# Reading a nanobody interface around H75 of an acylphosphatase-like domain

The residue that gives this site its character is H75 of the target: an aromatic, polar side chain on an exposed β-strand, with greasy L74 on one side and I77 a little further along. Around it lie two other kinds of surface. One is nonpolar, made of M10 and L40 on neighbouring strands. The other is positively charged, with K46 on a strand and K83 in a loop.

The target is an acylphosphatase-like domain-containing protein from an unclassified Candidatus Micrarchaeota, and the binder is a nanobody. The structures and the direction of every binding change described here were computed, and none has been confirmed by measurement. Residues are numbered sequentially along each chain, not by an antibody scheme.

Target sequence: MSEMVQTTVMVQGDVDSQKFKAACTNAARALALKGTINPLGQGSAKVVVRGRKDAITAFTAKLSGMGAETVNVLHTIPVNQAKQGYLNFTT

Starting nanobody: QVQLQESGGGLVQAGGSLRLSCAASGNPRDFLVLGWYRQAPGKEREFVAAIGYSGNTAYADSVKGRFTISRDNAKNTVYLQMNSLKPEDTAVYYCASFLGDYWGQGTQVTVSS

Structure prediction before any mutation:
């Protein structure tokens, strides 16, 4: 049984496009992940996802196939230690 | 709740180095992912670097190989070592909490030719 976690990921590449944001949203929803994507400027974005650890692993693997040139996982924390709550995945 | 205090900015010649520091205080869950943005006059704020509590890092392409982010968890402090500085690096640098959307007042870095 996979642990419920929250993971912060930094992505770089063509990650400001509506195509990437839609693909990211669709992939997250298909994997039952909650969270958000926030552009940081100059082809960088922060993605925060919450859900099953195995689903998050699958999600981060998909990011490269959707146009992210780099994917850096910065932090993972169990959801009972995370401050922010999420109801869905938003852009 | 979370306070972020930057220091270490200043005037430096191109090719020089500066080290920025950011001391974080407040709820530790708000500074698990810390980092830096910068904003030059007339431009939008841009990501520079971030570091997670366990030491994983990410850098903007424009600073890779020149800037190094690190943290001292015992002191709740994050550092940005900036080497090989260019005039394009001139900006106000903000320490930020990437989970709580907090950032400090900023520290000016000016790189002259």
């Amino acid at each position: 049984m996979s642990e419920m976690v929250q993971t912060t990921v930094m992505v770089q590449g063509d990650v400001d496009s509506q195509k990437f944001k839609a693909a990211c949203t669709n992939a997250a929803r298909a994997l039952a992940l909650k969270g958000t994507i926030n552009p940081l400027g100059q082809g960088s974005a922060k993605v925060v996802v919450r859900g099953r650890k195995d689903a998050i692993t699958a999600f981060t693997a998909k990011l490269s196939g959707m146009g992210a040139e780099t994917v850096n996982v910065l932090h993972t924390i169990p959801v009972n230690q995370a401050k922010q709550g999420y109801l869905n995945f938003t852009t | 709740q979370v306070q972020l205090q930057e220091s270490g900015g200043g005037l430096v010649q191109a090719g020089g180095s500066l080290r920025l520091s950011c001391a974080a205080s407040g709820n530790p869950r708000d500074f698990l992912v810390l980092g830096w943005y910068r904003q030059a006059p007339g431009k939008e704020r841009e990501f520079v670097a971030a570091i997670g509590y366990s030491g994983n890092t990410a850098y903007a392409d424009s600073v890779k190989g020149r800037f190094t982010i690190s943290r001292d968890n015992a002191k709740n402090t994050v550092y940005l070592q900036m080497n090989s500085l260019k005039p394009e690096d001139t900006a106000v640098y903000y320490c930020a909490s990437f989970l709580g959307d907090y950032w400090g007042q900023g520290t000016q870095v000016t790189v002259s030719s």

In the starting model, the binder's CDR1 covered T8, L74, H75 and the Q81–K83 end of the site. CDR2 ran along M10, Q12 and N72–L74, while CDR3 reached M10 and K46. Framework residues Y37, E46 and F47 met the target around L40 and Q42. Each candidate below was built on the incumbent, the best design up to that point.

## CDR1, from Q81 to the H75 strand

The first candidate was R29K, in CDR1. Set against the incumbent, it was predicted to be a weaker binder, though only probably, and the starting design stayed in place. The binder's R29 had packed against the target's Q81 and hydrogen-bonded to its backbone through the side chain. K29 kept the positive charge but held only a faint contact with Q81. Arginine's larger, flatter head group can form more hydrogen bonds than lysine's amine, which may be why it suited this spot better. Binder Y37 also lost its packing on L40, so the cost may not have been purely local.

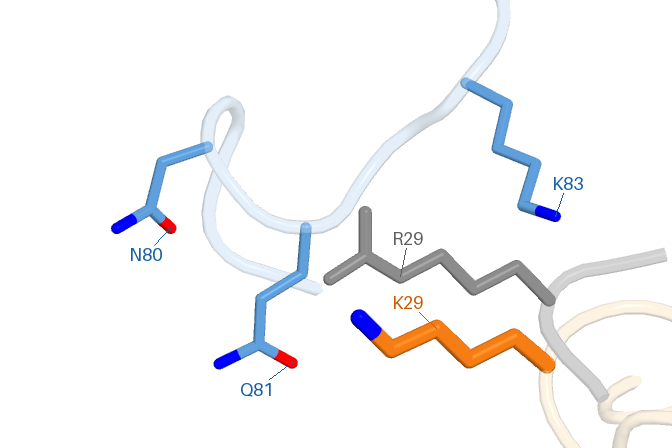
R29K in close-up, with the old side chain in gray, the new one in orange and target residues N80, Q81 and K83 in blue. Each close-up shows one of several predicted models, with close polar atoms joined by dashes; a bond that most other predictions lack is treated as absent in the text.

Next came V33T, deeper in CDR1. This candidate was predicted to lose a great deal of affinity for the target, and the incumbent was kept. V33 had packed on the target's T8, L74 and H75. No trustworthy pose emerged for T33, so its contacts cannot be read. Threonine is close to valine in size but carries a hydroxyl, so the likely problem was polarity in a nonpolar contact.

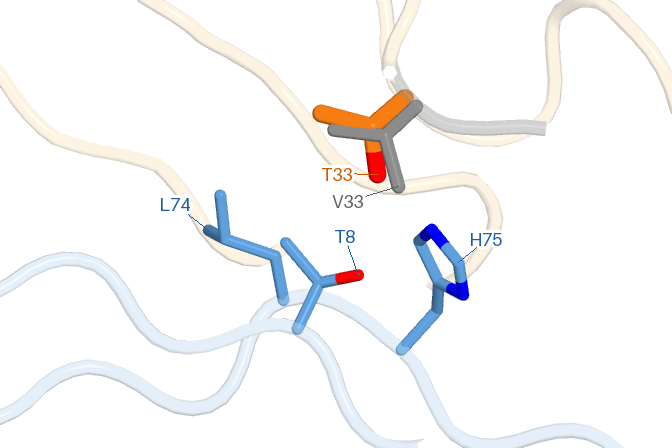
V33T in close-up, with target residues T8, L74 and H75.

## CDR2 along M10 and the N72–L74 strand

The third candidate, A58P, changed a small CDR2 residue. With it applied, contact with the target was expected to weaken plainly, so it was not carried forward. A58 had nestled against the target's M10 and N72. The model could not place P58 with confidence. Proline is bulkier and more rigid than alanine, and a tight spot may not have accommodated it.

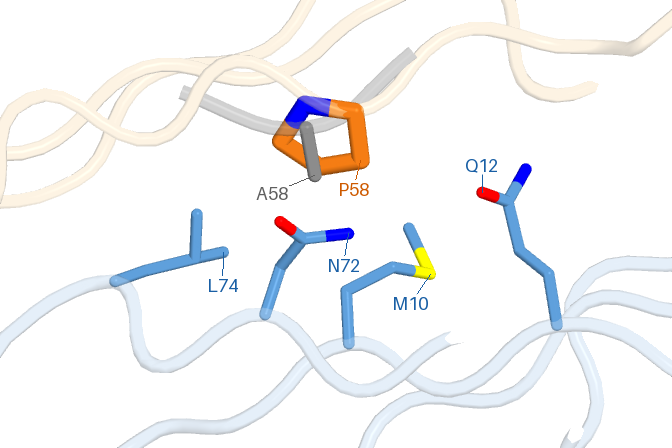
A58P in close-up, with target residues M10, Q12, N72 and L74.

T57Q altered the neighbouring position. Swapped into the incumbent, it was predicted to impair binding, again only probably, and it was set aside. T57 had made no more than glancing contact with the target's N72 and L74, and Q57 did the same. The contacts therefore do not explain the result.

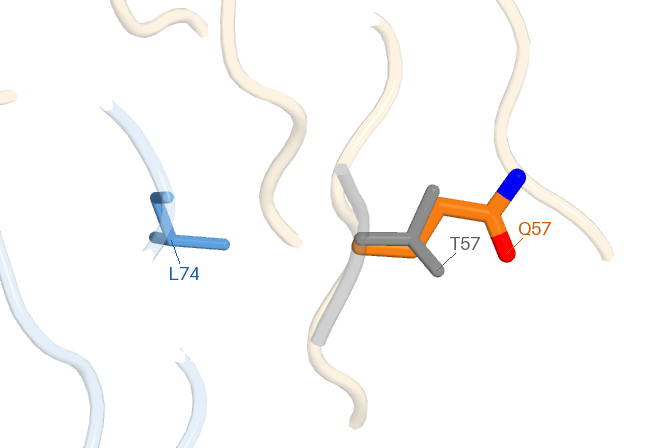
T57Q in close-up, with target residue L74.

N56L came next, also in CDR2. Target binding was predicted to be clearly diminished, and the incumbent held. The side chain of N56 had hydrogen-bonded to the backbone of the target's V73 while packing on L74. The L56 model gave no dependable pose. Leucine could in principle pack on L74, but its side chain cannot form a hydrogen bond, and that loss is the likeliest reason.

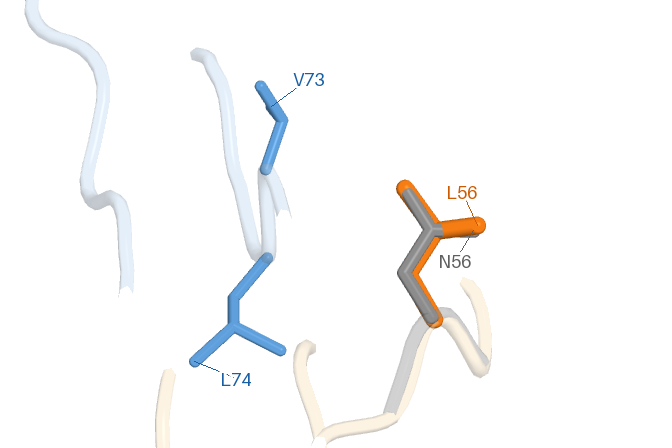
N56L in close-up, with target residues V73 and L74.

## The T8–L74–H75 patch and the K46 contact

V33H returned to the CDR1 valine. The V33H candidate, compared with the incumbent, was predicted to be a far weaker binder and was dropped. The valine it replaced packed on the target's T8, L74 and H75, and H33 had no reliable pose. Histidine is both larger and more polar than valine, and either property could have disturbed this contact.

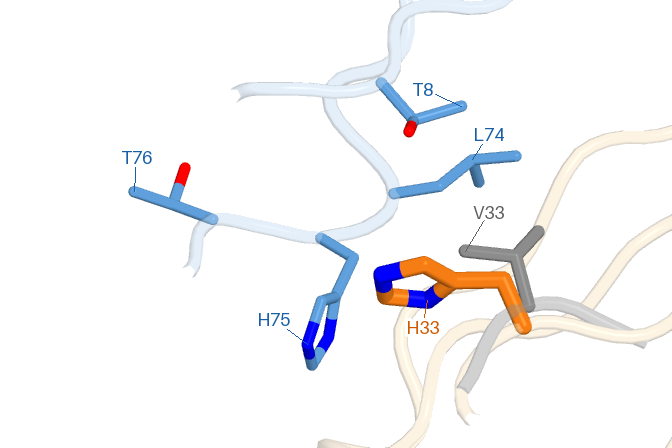
V33H laid onto the earlier design's pose, with target residues T8, L74, H75 and T76.

D101I moved to CDR3. The candidate was predicted to lose affinity heavily, leaving the incumbent unchanged. D101 had formed a salt bridge with the target's K46. Isoleucine has no charge with which to replace it, and I101 could not be confidently placed. The lost charge pairing is a reasonable inference for the drop.

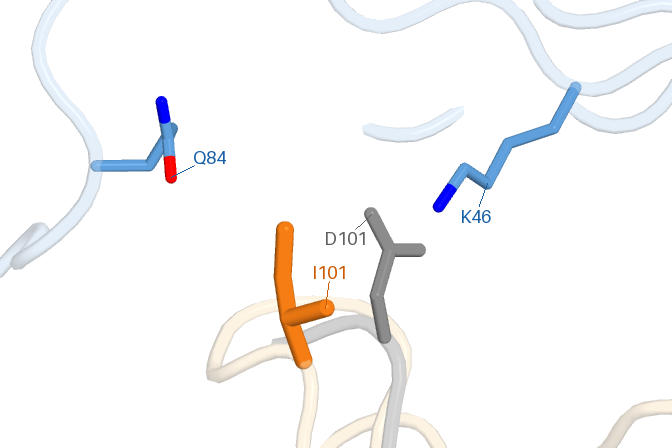
D101I in close-up, with target residues K46 and Q84.

## CDR2 from M10 to H75

A58V tested the alanine position again. With this substitution, contact with the target was expected to weaken severely, and the incumbent remained. The original alanine sat against the target's M10 and N72, and no credible pose was found for V58. Valine, like proline, is bulkier than alanine, so limited space is an explanation that fits both candidates.

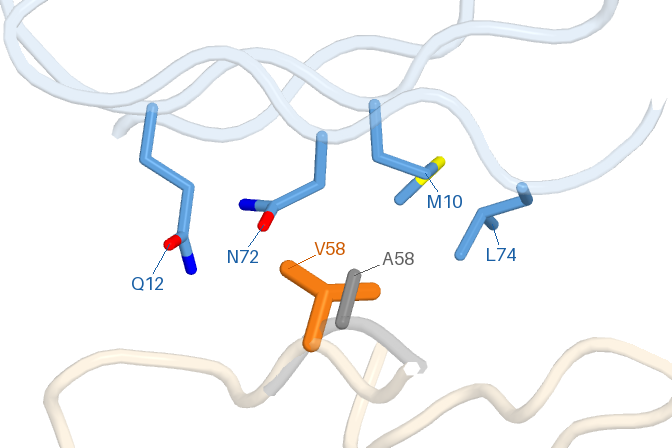
A58V in close-up, with target residues M10, Q12, N72 and L74.

Y53L changed a CDR2 tyrosine. Swapped into the incumbent, it was predicted to impair binding plainly, and it was not kept. Y53 had only grazed the target's H75, whereas L53 packed on it. The modelled contact thus improved while the predicted binding fell, so the contacts do not account for this outcome.

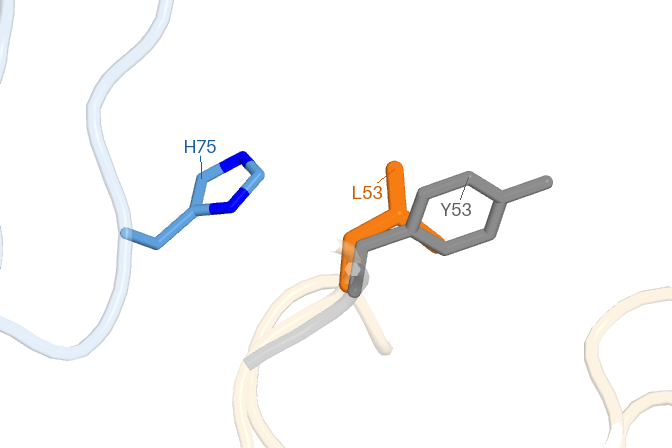
Y53L in close-up, with target residue H75.

## CDR3 between M10 and K46

F98Y added a hydroxyl to a CDR3 aromatic ring. Target binding was predicted to be preserved at about the same level, and the incumbent stayed. F98 had packed on the target's M10 and K46, with its backbone hydrogen-bonded to K46. Y98 kept that backbone bond but lost the packing. Elsewhere, binder L99 gained packing on K46 and L74, while binder F47 lost its packing on L40. These gains and losses may roughly have cancelled.

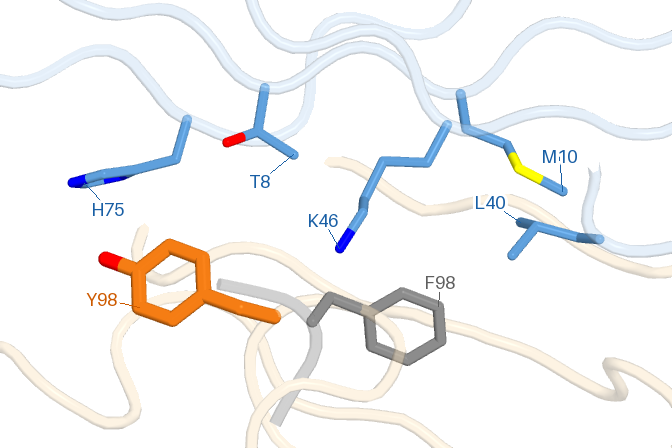
F98Y in close-up, with target residues T8, M10, L40, K46 and H75.

## The CDR2 turn beside H75 and L74

S54D placed an acid in the CDR2 turn. The S54D candidate, set against the incumbent, was predicted to be a stronger binder, and it became the new incumbent. Both S54 and D54 made only slight contact with the target's H75, so the contacts leave the gain unexplained. The new negative charge might have helped if H75 carried some positive charge, but the model does not show this.

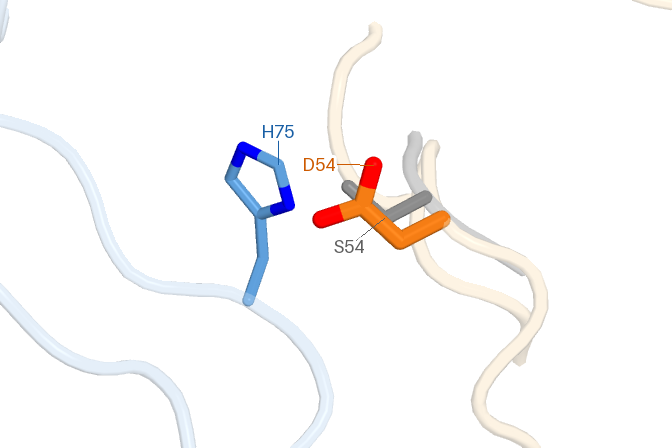
S54D in close-up, with target residue H75.

N56V, built on the design carrying S54D, revisited the asparagine. This candidate was predicted to lose much of its affinity, and the S54D design remained the incumbent. N56 still hydrogen-bonded through its side chain to the backbone of the target's V73 and packed on L74. V56 had no reliable pose. As with leucine, valine's side chain cannot make that bond, which fits the fall in both cases.

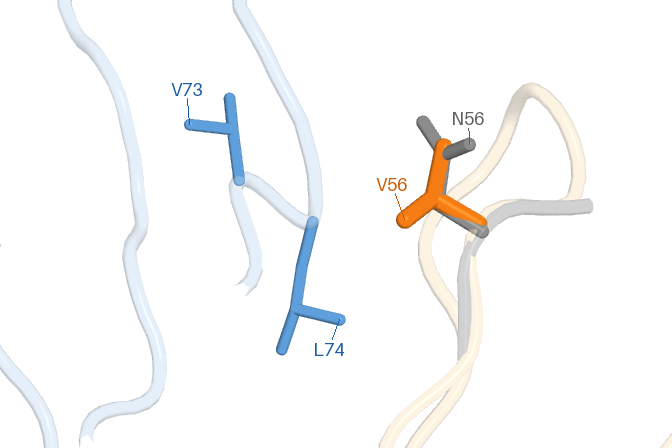
N56V in close-up, with target residues V73 and L74.

## CDR1 over H75 and I77

V33Y put a large aromatic residue at the CDR1 valine. With it applied, contact with the target was expected to weaken drastically, and the incumbent was retained. In this design V33 packed on the target's L74 and H75. Y33 could not be placed with confidence. Tyrosine is much larger than valine and adds a hydroxyl, so a poor fit is the plausible reading.

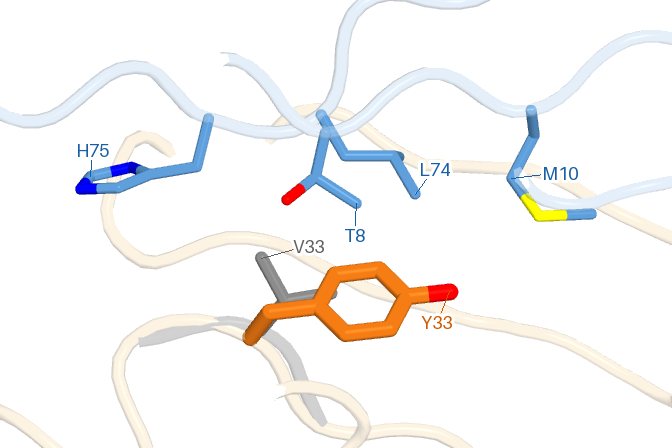
V33Y laid onto the earlier design's pose, with target residues T8, M10, L74 and H75.

L32Y changed the residue next door. Swapped into the incumbent, it was predicted to boost binding plainly, and it was carried forward alongside S54D. Both L32 and Y32 packed on the target's H75 and I77. An aromatic ring may suit H75 better than leucine's branched chain. The model also showed binder D101 forming a salt bridge with the target's K83, which may have contributed.

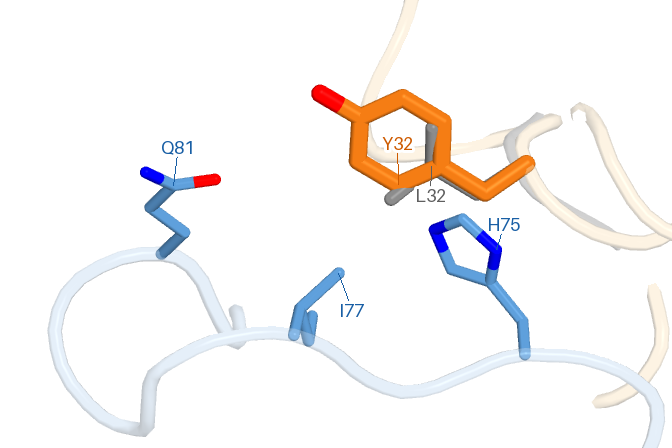
L32Y in close-up, with target residues H75, I77 and Q81.

## The Q12 edge and the tip of CDR3

Y59A cut a CDR2 tyrosine back to alanine. Target binding was predicted to be preserved at about the same level, so the incumbent was left as it was. Before and after, residue 59 of the binder hydrogen-bonded through its backbone to the target's Q12. Since the side chain was not involved in that bond, its removal plausibly cost little.

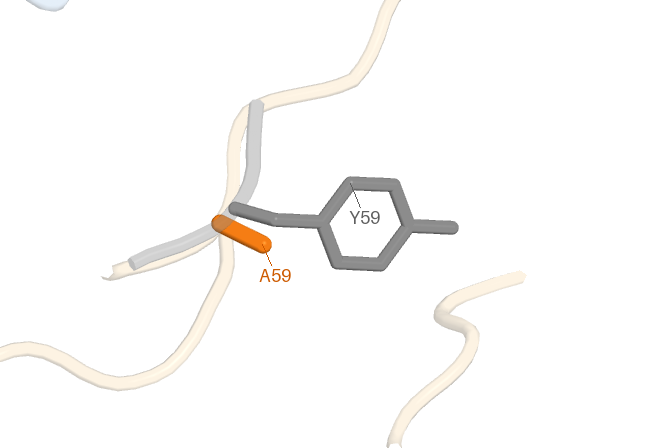
Y59A in close-up, where no target residue lies close enough to be drawn.

L99D placed an acid at the tip of CDR3. The L99D candidate, set against the incumbent, was predicted to be a stronger binder and replaced it. L99 had brushed against the target's K46, V48, K83, Q84 and Y86, while D99 held no steady contact. Elsewhere, binder R29 gained packing on K83, F98 gained L40 but lost T8, and F47 gained a backbone-to-backbone hydrogen bond with L40. Binder V33 lost its packing on H75, and Y59 lost its backbone bond to Q12. An acid near two lysines is favourable in charge, a likely but unproven reason for the gain.

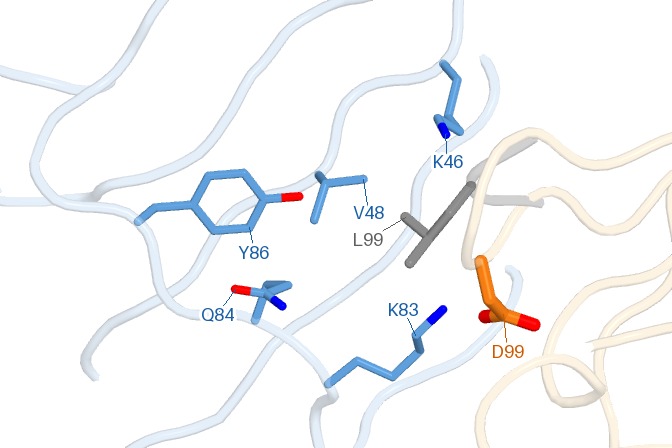
L99D in close-up, with target residues K46, V48, K83, Q84 and Y86.

The best design overall was this one, which combined S54D, L32Y and L99D. It was predicted to bind far better than the starting nanobody, with a confidently modelled interface.

Final nanobody: QVQLQESGGGLVQAGGSLRLSCAASGNPRDFYVLGWYRQAPGKEREFVAAIGYDGNTAYADSVKGRFTISRDNAKNTVYLQMNSLKPEDTAVYYCASFDGDYWGQGTQVTVSS

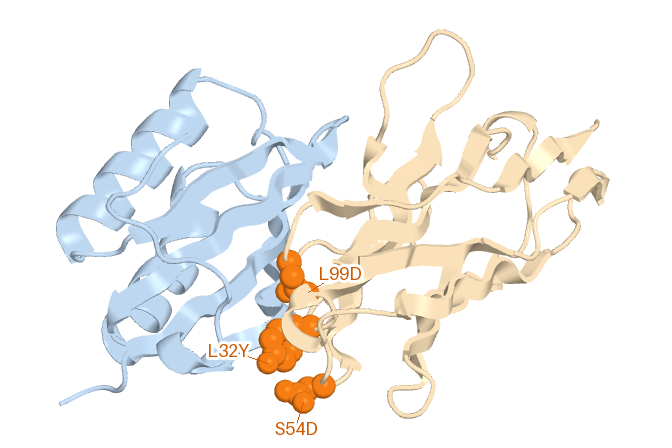
The whole final complex, with the target in pale blue, the binder in pale orange and the side chains that differ from the start as orange spheres.

## What this target wants from a binder

The predictions favor a compact, nonpolar residue at binder position 33, facing the target's T8 and L74. Valine outranked threonine, histidine and tyrosine, so both added polarity and added bulk are best avoided there. Next to it, position 32 favors an aromatic side chain over H75 and I77, with tyrosine ahead of leucine.

In CDR2, position 58 favors alanine against M10 and N72, since both larger replacements fared worse. Position 56 favors asparagine over leucine or valine. Its hydrogen bond to V73 is the likely reason, but that bond was absent from the final model, where N56 only packed on L74. Tyrosine is favored over leucine at 53 and aspartate over serine at 54, though contacts explain neither preference. At 57, threonine is probably better than glutamine. At 59 the side chain seems dispensable.

Around K46 and K83, the predictions favor acids in CDR3. Aspartate outranked isoleucine at 101 and leucine at 99, although neither aspartate held a listed contact in the final model, so general charge attraction is only an inference. Position 98 accepts phenylalanine or tyrosine. At the Q81 end, arginine at 29 is probably better than lysine, despite their equal charge.

For a new binder, the predictions favor keeping the centre small and nonpolar, placing an aromatic ring over H75, and directing negative charge toward the lysines.